The target was the glycine cleavage system H protein from Methylophaga.

Target sequence: MVDVNQRFFSSQHIWLTPLDGGNELRLGISEFLQDQLGDITHVHLPVIGQNYYIGDSLFVIESMKSATEFYSLLTGVVTAVNLPLTDTPQLINQDPFDTGWLCQMNVSDITHLPETLMSLAAYEAMLDG

Starting minibinder: SRPLAKEERESVKKDVKELEKELKEELDKDPFSPKDKAAGEKVIEIFMKLFREYFADPGFTKEARARLKKAILQMLKLFIMLKNIENAEKQ

Folding the sequences together gives this model.
Amino acid sequence: MVDVNQRFFSSQHIWLTPLDGGNELRLGISEFLQDQLGDITHVHLPVIGQNYYIGDSLFVIESMKSATEFYSLLTGVVTAVNLPLTDTPQLINQDPFDTGWLCQMNVSDITHLPETLMSLAAYEAMLDG
Amino acid sequence: SRPLAKEERESVKKDVKELEKELKEELDKDPFSPKDKAAGEKVIEIFMKLFREYFADPGFTKEARARLKKAILQMLKLFIMLKNIENAEKQ
């Protein structure tokens, strides 16, 4: 059983949090990544209702240092995006785990998430190496 | 998961070899310390596990494989960028 309050981390520094009531995940970037990118100036959010397949471009984050493209690790449909980010992208810097969330996806089978997703502890260990 | 047909297995082997070679070449473009290069090689191991994991999905098309290869290469480029930022800040 997936713990709906458990947050997973990818090697792209994306966090994923299961939501109540089905196969839905909320996604954002980690505290580490927002700190490394610096001030975020623009976000290109995915399209609500669109299917995304593993490997598709999902969102782009622009900062003073770089523009970084992020790819889906899951196949699913985007069900929501954080529209305030279009006017206020610095919410990601201020609160990357809550008000700075990026999008939500409905995935076909939440019980078979990729084995490469990490717990917080595993993610922090990867950062130290 | 179902066994792949022989032709699919050979295509998968080729894609795995090509991806791993490309990732190693990308990592080698930068003059990293032995510690940082070892970290990059470990990250490549994680990405190769990801690639093989999704390859076992019987619905995974040839086009989806190509997209995942591109995505994984970009994931390595992100690692390299972050490591270079970290190293520049230490100087």
């Amino acid at each position: 059983m997936v713990d709906v309050n458990q947050r997973f981390f990818s090697s792209q520094h994306i966090w994923l949090t299961p939501l109540d009531g089905g196969n839905e995940l909320r996604l954002g970037i980690s505290e580490f990544l927002q700190d490394q990118l610096g001030d975020i100036t623009h976000v290109h959010l995915p399209v609500i209702g669109q299917n995304y397949y593993i490997g598709d471009s999902l969102f782009v984050i622009e900062s003073m240092k770089s523009a970084t493209e992020f790819y889906s690790l899951l196949t699913g449909v985007v069900t929501a995006v954080n529209l305030p980010l279009t006017d206020t992208p610095q919410l990601i810097n201020q609160d990357p785990f809550d008000t700075g969330w990026l999008c939500q996806m409905n995935v076909s089978d939440i019980t078979h998430l990729p084995e490469t997703l990490m717990s917080l502890a595993a993610y922090e260990a990867m950062l130290d190496g | 998961s179902r066994p792949l047909a022989k032709e699919e297995r050979e295509s998968v082997k080729k894609d795995v070899k090509e991806l791993e070679k490309e990732l190693k070449e990308e990592l080698d473009k930068d003059p990293f310390s032995p510690k940082d290069k070892a970290a990059g090689e470990k990250v490549i191991e994680i990405f190769m596990k990801l690639f093989r994991e999704y390859f076992a999905d019987p619905g995974f098309t040839k086009e989806a494989r190509a997209r995942l290869k591109k995505a994984i290469l970009q994931m390595l480029k992100l690692f390299i960028m972050l490591k270079n930022i970290e190293n520049a800040e230490k100087q």

All structures and outcomes here came from computational predictions, not from measurements of binding.

## Variant 1: M75T

Met75, in binder helix 3, became threonine. The starting design, the initial reference, could not be placed reliably on the target, so the methionine's partners were unknown. Against this reference, M75T was predicted to make a poorer binder. The variant could not be placed either, leaving the decline unexplained, and it was dropped.

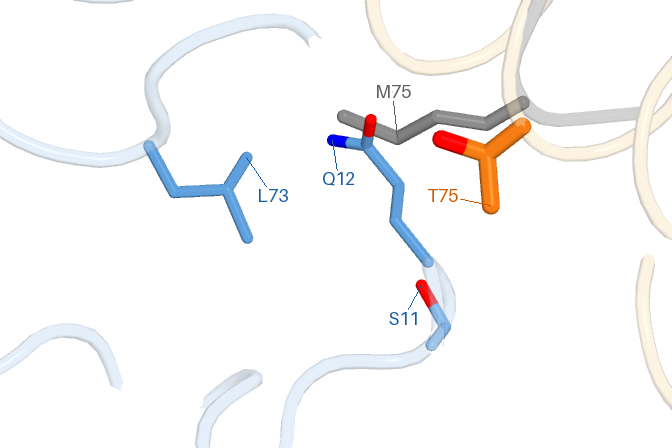
M75T near target Ser11, Gln12 and Leu73, with the old side chain gray, the new one orange and target residues blue. In every panel, a dashed line is a polar contact in that particular model; the description keeps to bonds found in a majority of the models.

## Variant 2: L50G+A64L

Binder Leu50 in helix 2 became glycine, and Ala64 in helix 3 became leucine; neither had assignable contacts. Under L50G+A64L, predicted affinity went down, and the reference stood. The pose remained uncertain. Glycine can loosen a helix, but neither mutation was tested alone.

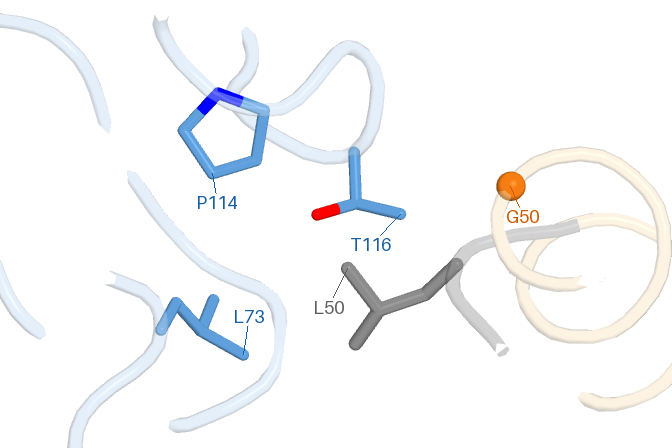
L50G with target Leu73, Pro114 and Thr116.

## Variant 3: L78N

Leu78 in binder helix 3, its partners also unknown, became asparagine. The modelled interface after L78N was plausibly more stable, and this variant became the reference. A defined pose emerged, with Asn78 resting against target Thr68 and hydrogen bonding to the backbone of Glu69. The amide probably anchored the helix to this target strand through a bond that leucine's side chain cannot make.

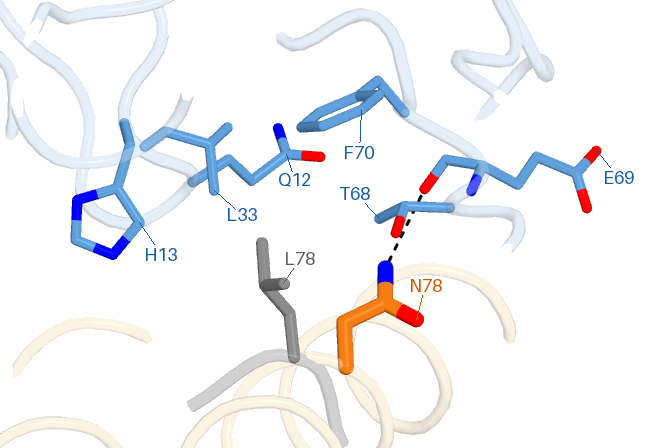
L78N with target Gln12, Thr68, Glu69 and Phe70.

## Variant 4: R67M+I85L

Both mutations lay in helix 3. Binder Arg67 had hydrogen bonded to the target's Ile54 backbone, touched Gly55 and formed a salt bridge with Asp56; binder Ile85 had leaned on target Lys65. Against the reference, the pair was predicted to give a far poorer binder and was discarded. No reliable pose remained. Methionine's inability to replace arginine's polar bonds was a likely cause, though I85L may have contributed.

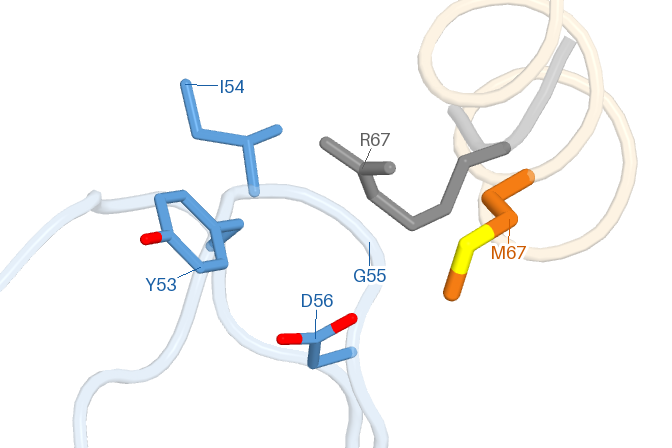
R67M with target Tyr53, Ile54, Gly55 and Asp56.

## Variant 5: F47T+L82S

Binder Phe47 in helix 2 had grazed target Ser11, while Leu82 in helix 3 had contacted target Gln36. Under F47T+L82S, computed affinity fell sharply, and neither mutation was kept. The binder's placement became uncertain. Shrinking two hydrophobic side chains may have removed packing at the interface or within the binder.

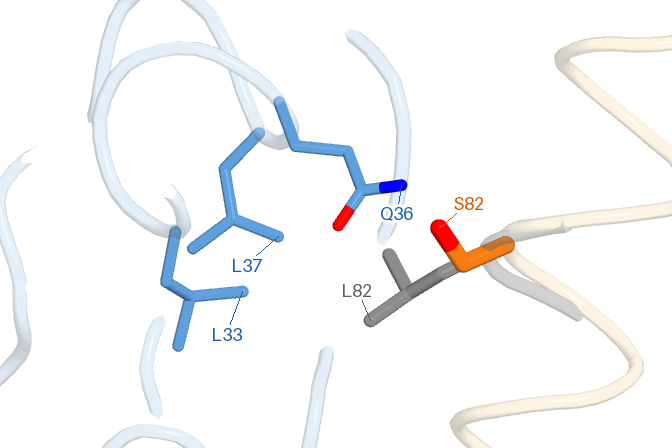
L82S, with the variant overlaid on the earlier design's pose, near target Leu33, Gln36 and Leu37.

## Variant 6: Q74K

Gln74 in binder helix 3, which had lain against target Tyr71, became lysine. The modelled interface after Q74K was plausibly less stable, so the reference stayed. Without a dependable pose, contacts could not explain why lysine fared worse in this background.

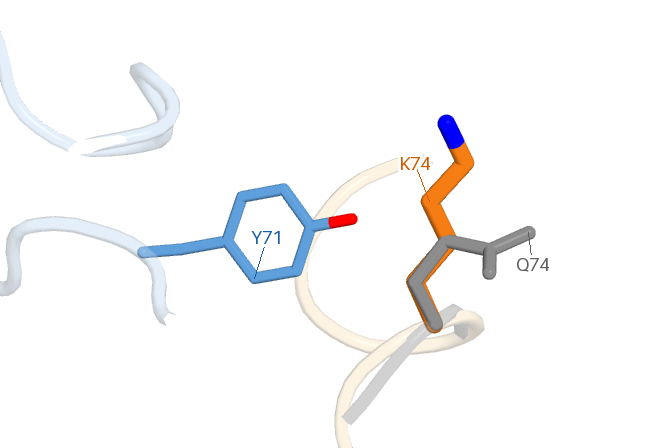
Q74K with target Tyr71.

## Variant 7: Y54I+M81H

Binder Tyr54 in helix 2 had packed against target Ile54 and hydrogen bonded to the target's Leu73 backbone. Binder Met81 in helix 3 had touched target Ser66. Against the reference, Y54I+M81H was predicted to leave a much poorer binder and was set aside. The pose was lost, perhaps through removal of tyrosine's ring and hydroxyl, although the histidine's effect could not be separated.

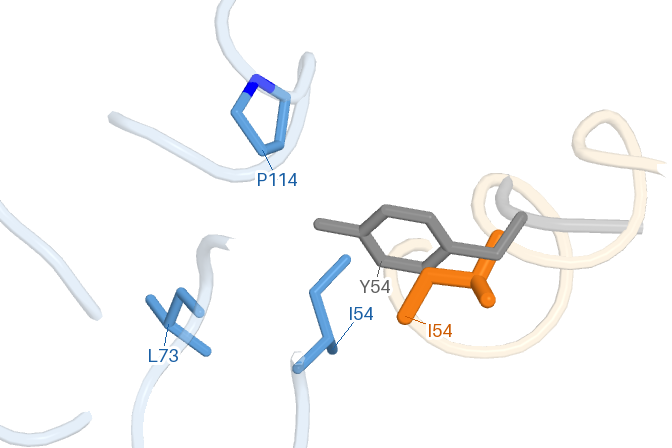
Binder mutation Y54I with target Ile54, Leu73 and Pro114.

## Variant 8: D30Q+F47D

Asp30, in a binder loop without lasting target contact, became glutamine, and Phe47, which had only brushed target Ser11, became aspartate. Under D30Q+F47D, predicted affinity rose greatly, making this the new reference.

Asp47 hydrogen bonded to Ser11, while Gln30 found no steady partner. Binder Ile46 gained packing with target Ser11 and Met118, though binder Tyr54 lost its backbone hydrogen bond. A carboxylate plausibly suited the serine better than a phenyl ring, but D30Q may also have helped.

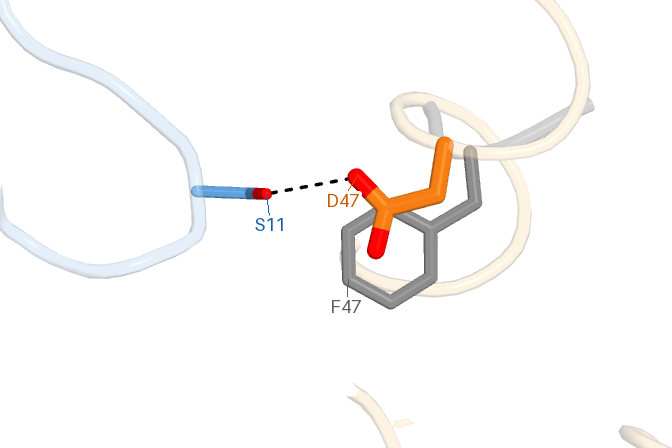
F47D with target Ser11.

## Variant 9: K35M+F60L

Binder Lys35 in helix 2 had skimmed target Gly129, and the binder's loop residue Phe60 had made no consistent target contact. After K35M+F60L, the modelled interface was plausibly about as stable as before, and the reference was retained. Met35 likewise skimmed Gly129, and Leu60 remained unengaged, suggesting that both positions were peripheral in this pose.

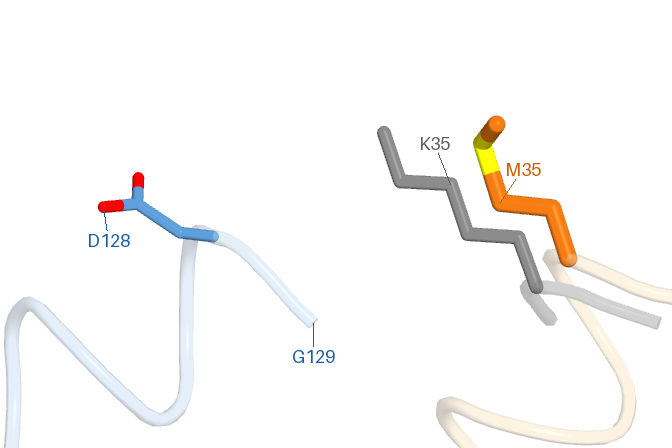
K35M with target Asp128 and Gly129.

## Variant 10: L82Y

Binder Leu82, now seated against Gln36 and Leu37 on a target helix, became tyrosine. Against the reference, L82Y was predicted to yield a poorer binder and was not kept. Tyr82 retained target Leu37 and reached Leu33 and Thr68, but left Gln36. The large ring probably fitted this spot less comfortably, despite its wider reach.

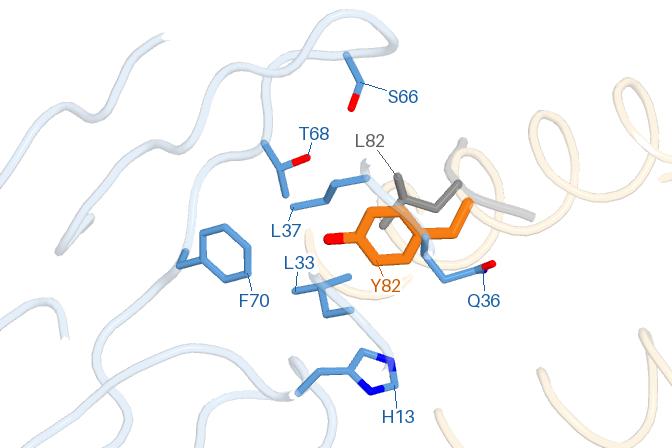
L82Y with target Leu33, Gln36, Leu37 and Thr68.

## Variant 11: M81S+I85Y

Binder Met81 and Ile85, a helical turn apart, had rested on target Ser66 and Lys65, respectively. Under M81S+I85Y, expected affinity went down, and the pair was dropped. Tyr85 still met Lys65, but Ser81 made no steady contact, and binder Glu89 lost its packing against Lys65. Serine was probably too short to reach the target, and tyrosine may have crowded Glu89.

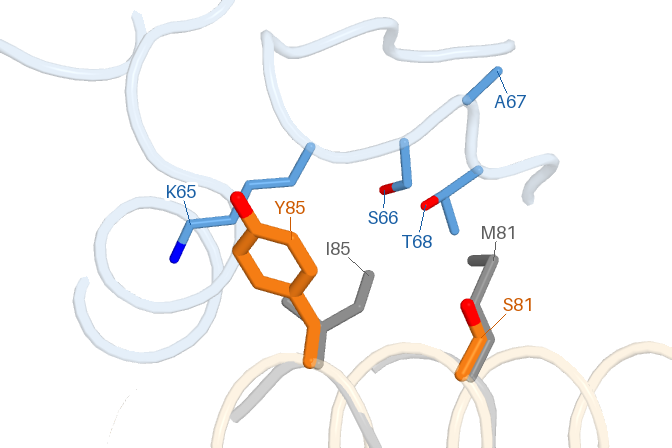
M81S+I85Y with target Lys65, Ser66, Ala67 and Thr68.

## Variant 12: N78I+E89D

Binder Asn78 had engaged target Thr68 and the Glu69 backbone; Glu89, further along helix 3, had both packed and paired its charge with target Lys65. The modelled interface after N78I+E89D was plausibly far less stable, so the reference stood.

Ile78 touched target Thr68 and Phe70 without the hydrogen bond, and Asp89 kept only the salt bridge. Binder Leu82 gained contacts, while Ile46 and Ala71 lost some. Losing the amide anchor may have shifted the binder, with the shorter acid possibly adding to the cost.

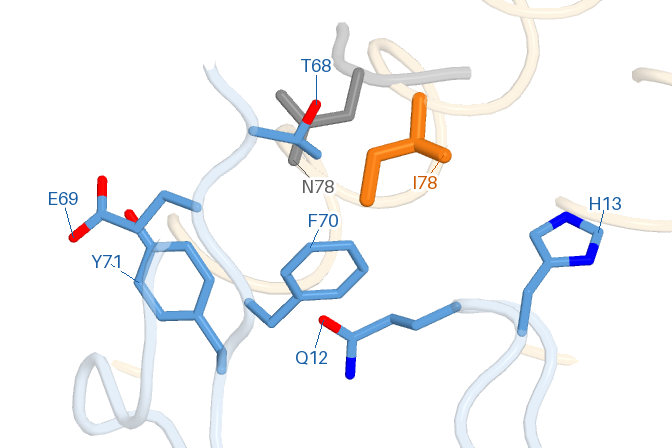
N78I with target Thr68, Glu69, Phe70 and Tyr71.

## Variant 13: A39F+N78L

Binder Ala39 in helix 2, without a regular target partner, became phenylalanine, and Asn78, bonded to the target's Glu69 backbone, reverted to leucine. Against the reference, the pair was predicted to make a far poorer binder and was discarded.

Phe39 reached target Met126 and Leu127, while Leu78 met target Gln12 and Thr68 but made no hydrogen bond. Binder Ile46, Ala71 and Met75 lost packing. Consistent with variant 3, added hydrophobic contact apparently could not replace the asparagine, though A39F was never tested alone.

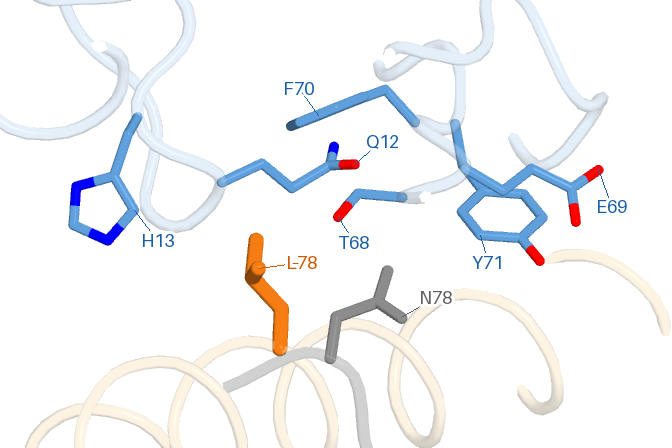
N78L with target Gln12, Thr68, Glu69 and Tyr71.

## Variant 14: L82F

Phenylalanine replaced binder Leu82, which had contacted target Gln36 and Leu37. Under L82F, predicted affinity declined, and leucine stayed. Like tyrosine, Phe82 met target Leu33, Leu37 and Thr68 but not Gln36; binder Glu89 also lost packing with target Lys65. The parallel pointed to ring bulk, rather than tyrosine's hydroxyl, as the likely problem.

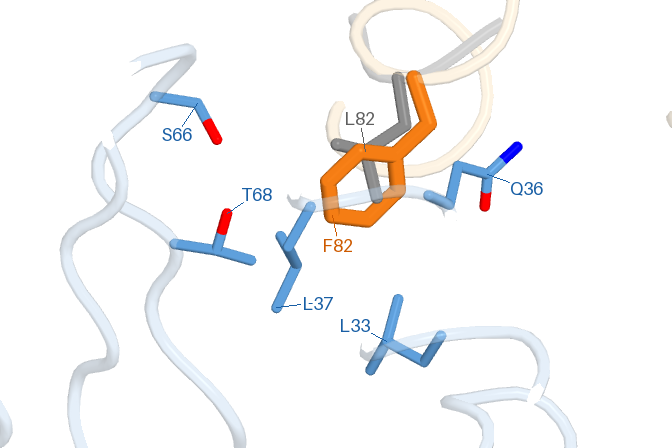
L82F with target Leu33, Gln36, Leu37 and Thr68.

## Variant 15: F55S+Q74K

Binder Phe55 in helix 2 had made no persistent target contact, while Gln74 had lain against target Tyr71. After F55S+Q74K, the modelled interface was plausibly far more stable, and the variant became the reference.

Ser55 stayed unengaged, and Lys74 kept the Tyr71 contact. Binder Tyr54 regained its hydrogen bond to the target's Leu73 backbone, and binder Phe60 settled onto target Ile54. Removing Phe55's bulk may have let these neighbours adjust. However, Q74K alone had been unfavorable in an earlier background, and F55S was never isolated, so the gain belonged to the pair.

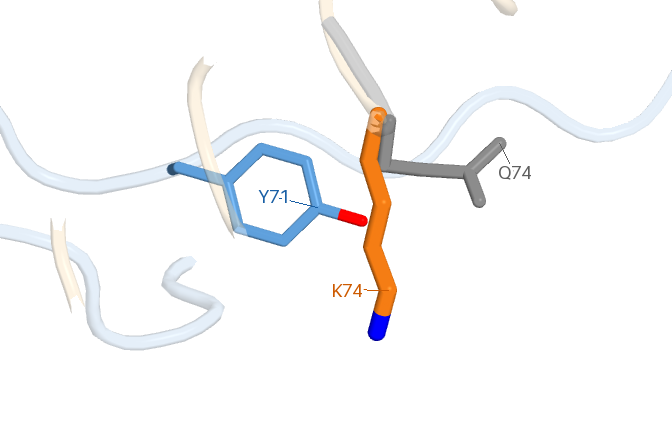
Q74K beside target Tyr71.

## Variant 16: L82H+I85M

Binder Leu82 had touched target Gln36 and Leu37, and Ile85 had touched target Lys65. Against the reference, L82H+I85M was predicted to leave binding about unchanged and was not adopted. His82 kept both partners and added packing and a hydrogen bond with target Thr68. Met85 spanned target Lys65 and Ser66, and binder Lys49 reached target Thr116. The cost of burying a polar ring may have offset these additions.

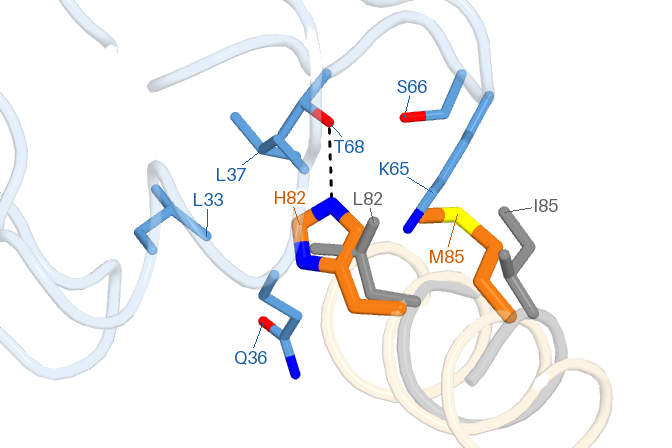
L82H+I85M with target Gln36, Leu37, Lys65, Ser66 and Thr68.

## Final design and target preferences

Variant 15 ranked best, with predicted binding far better than the start's. It carried D30Q+F47D+F55S+Q74K+L78N.

Final sequence: SRPLAKEERESVKKDVKELEKELKEELDKQPFSPKDKAAGEKVIEIDMKLFREYSADPGFTKEARARLKKAILKMLKNFIMLKNIENAEKQ

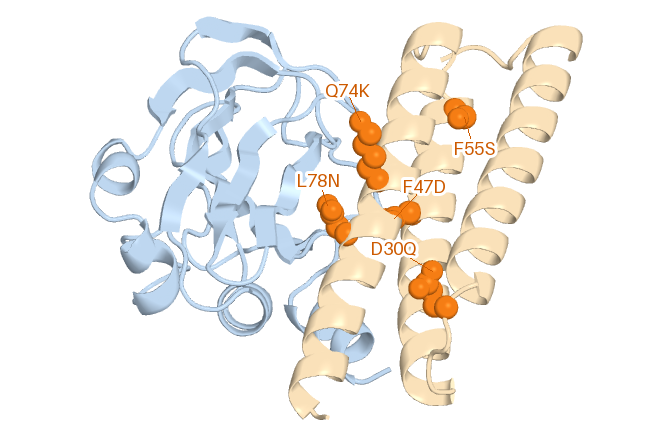
The final complex, with the target pale blue, the binder pale orange and side chains differing from the start as orange spheres.

The predictions favored binder side chains that hydrogen bond to the target's backbone. Asn78, bonded to target Glu69, had the clearest support. Paired mutations also supported Arg67 at target Ile54 and Asp56, Tyr54 at target Leu73, and a small acid, Asp47, at target Ser11.

Around these anchors, the models favored nonpolar binder packing: Ile46 and Leu50 on helix 2, Phe60 against target Ile54, and Met75, Met81, Leu82 and Ile85 on helix 3, followed by Glu89 pairing with target Lys65. Binder Lys74 was favored only in the design that also carried Ser55. The predictions argued against hydrophobic replacements for Asn78, phenylalanine or tyrosine at binder position 82 and, less certainly, shortening Leu50, Met75 or Met81.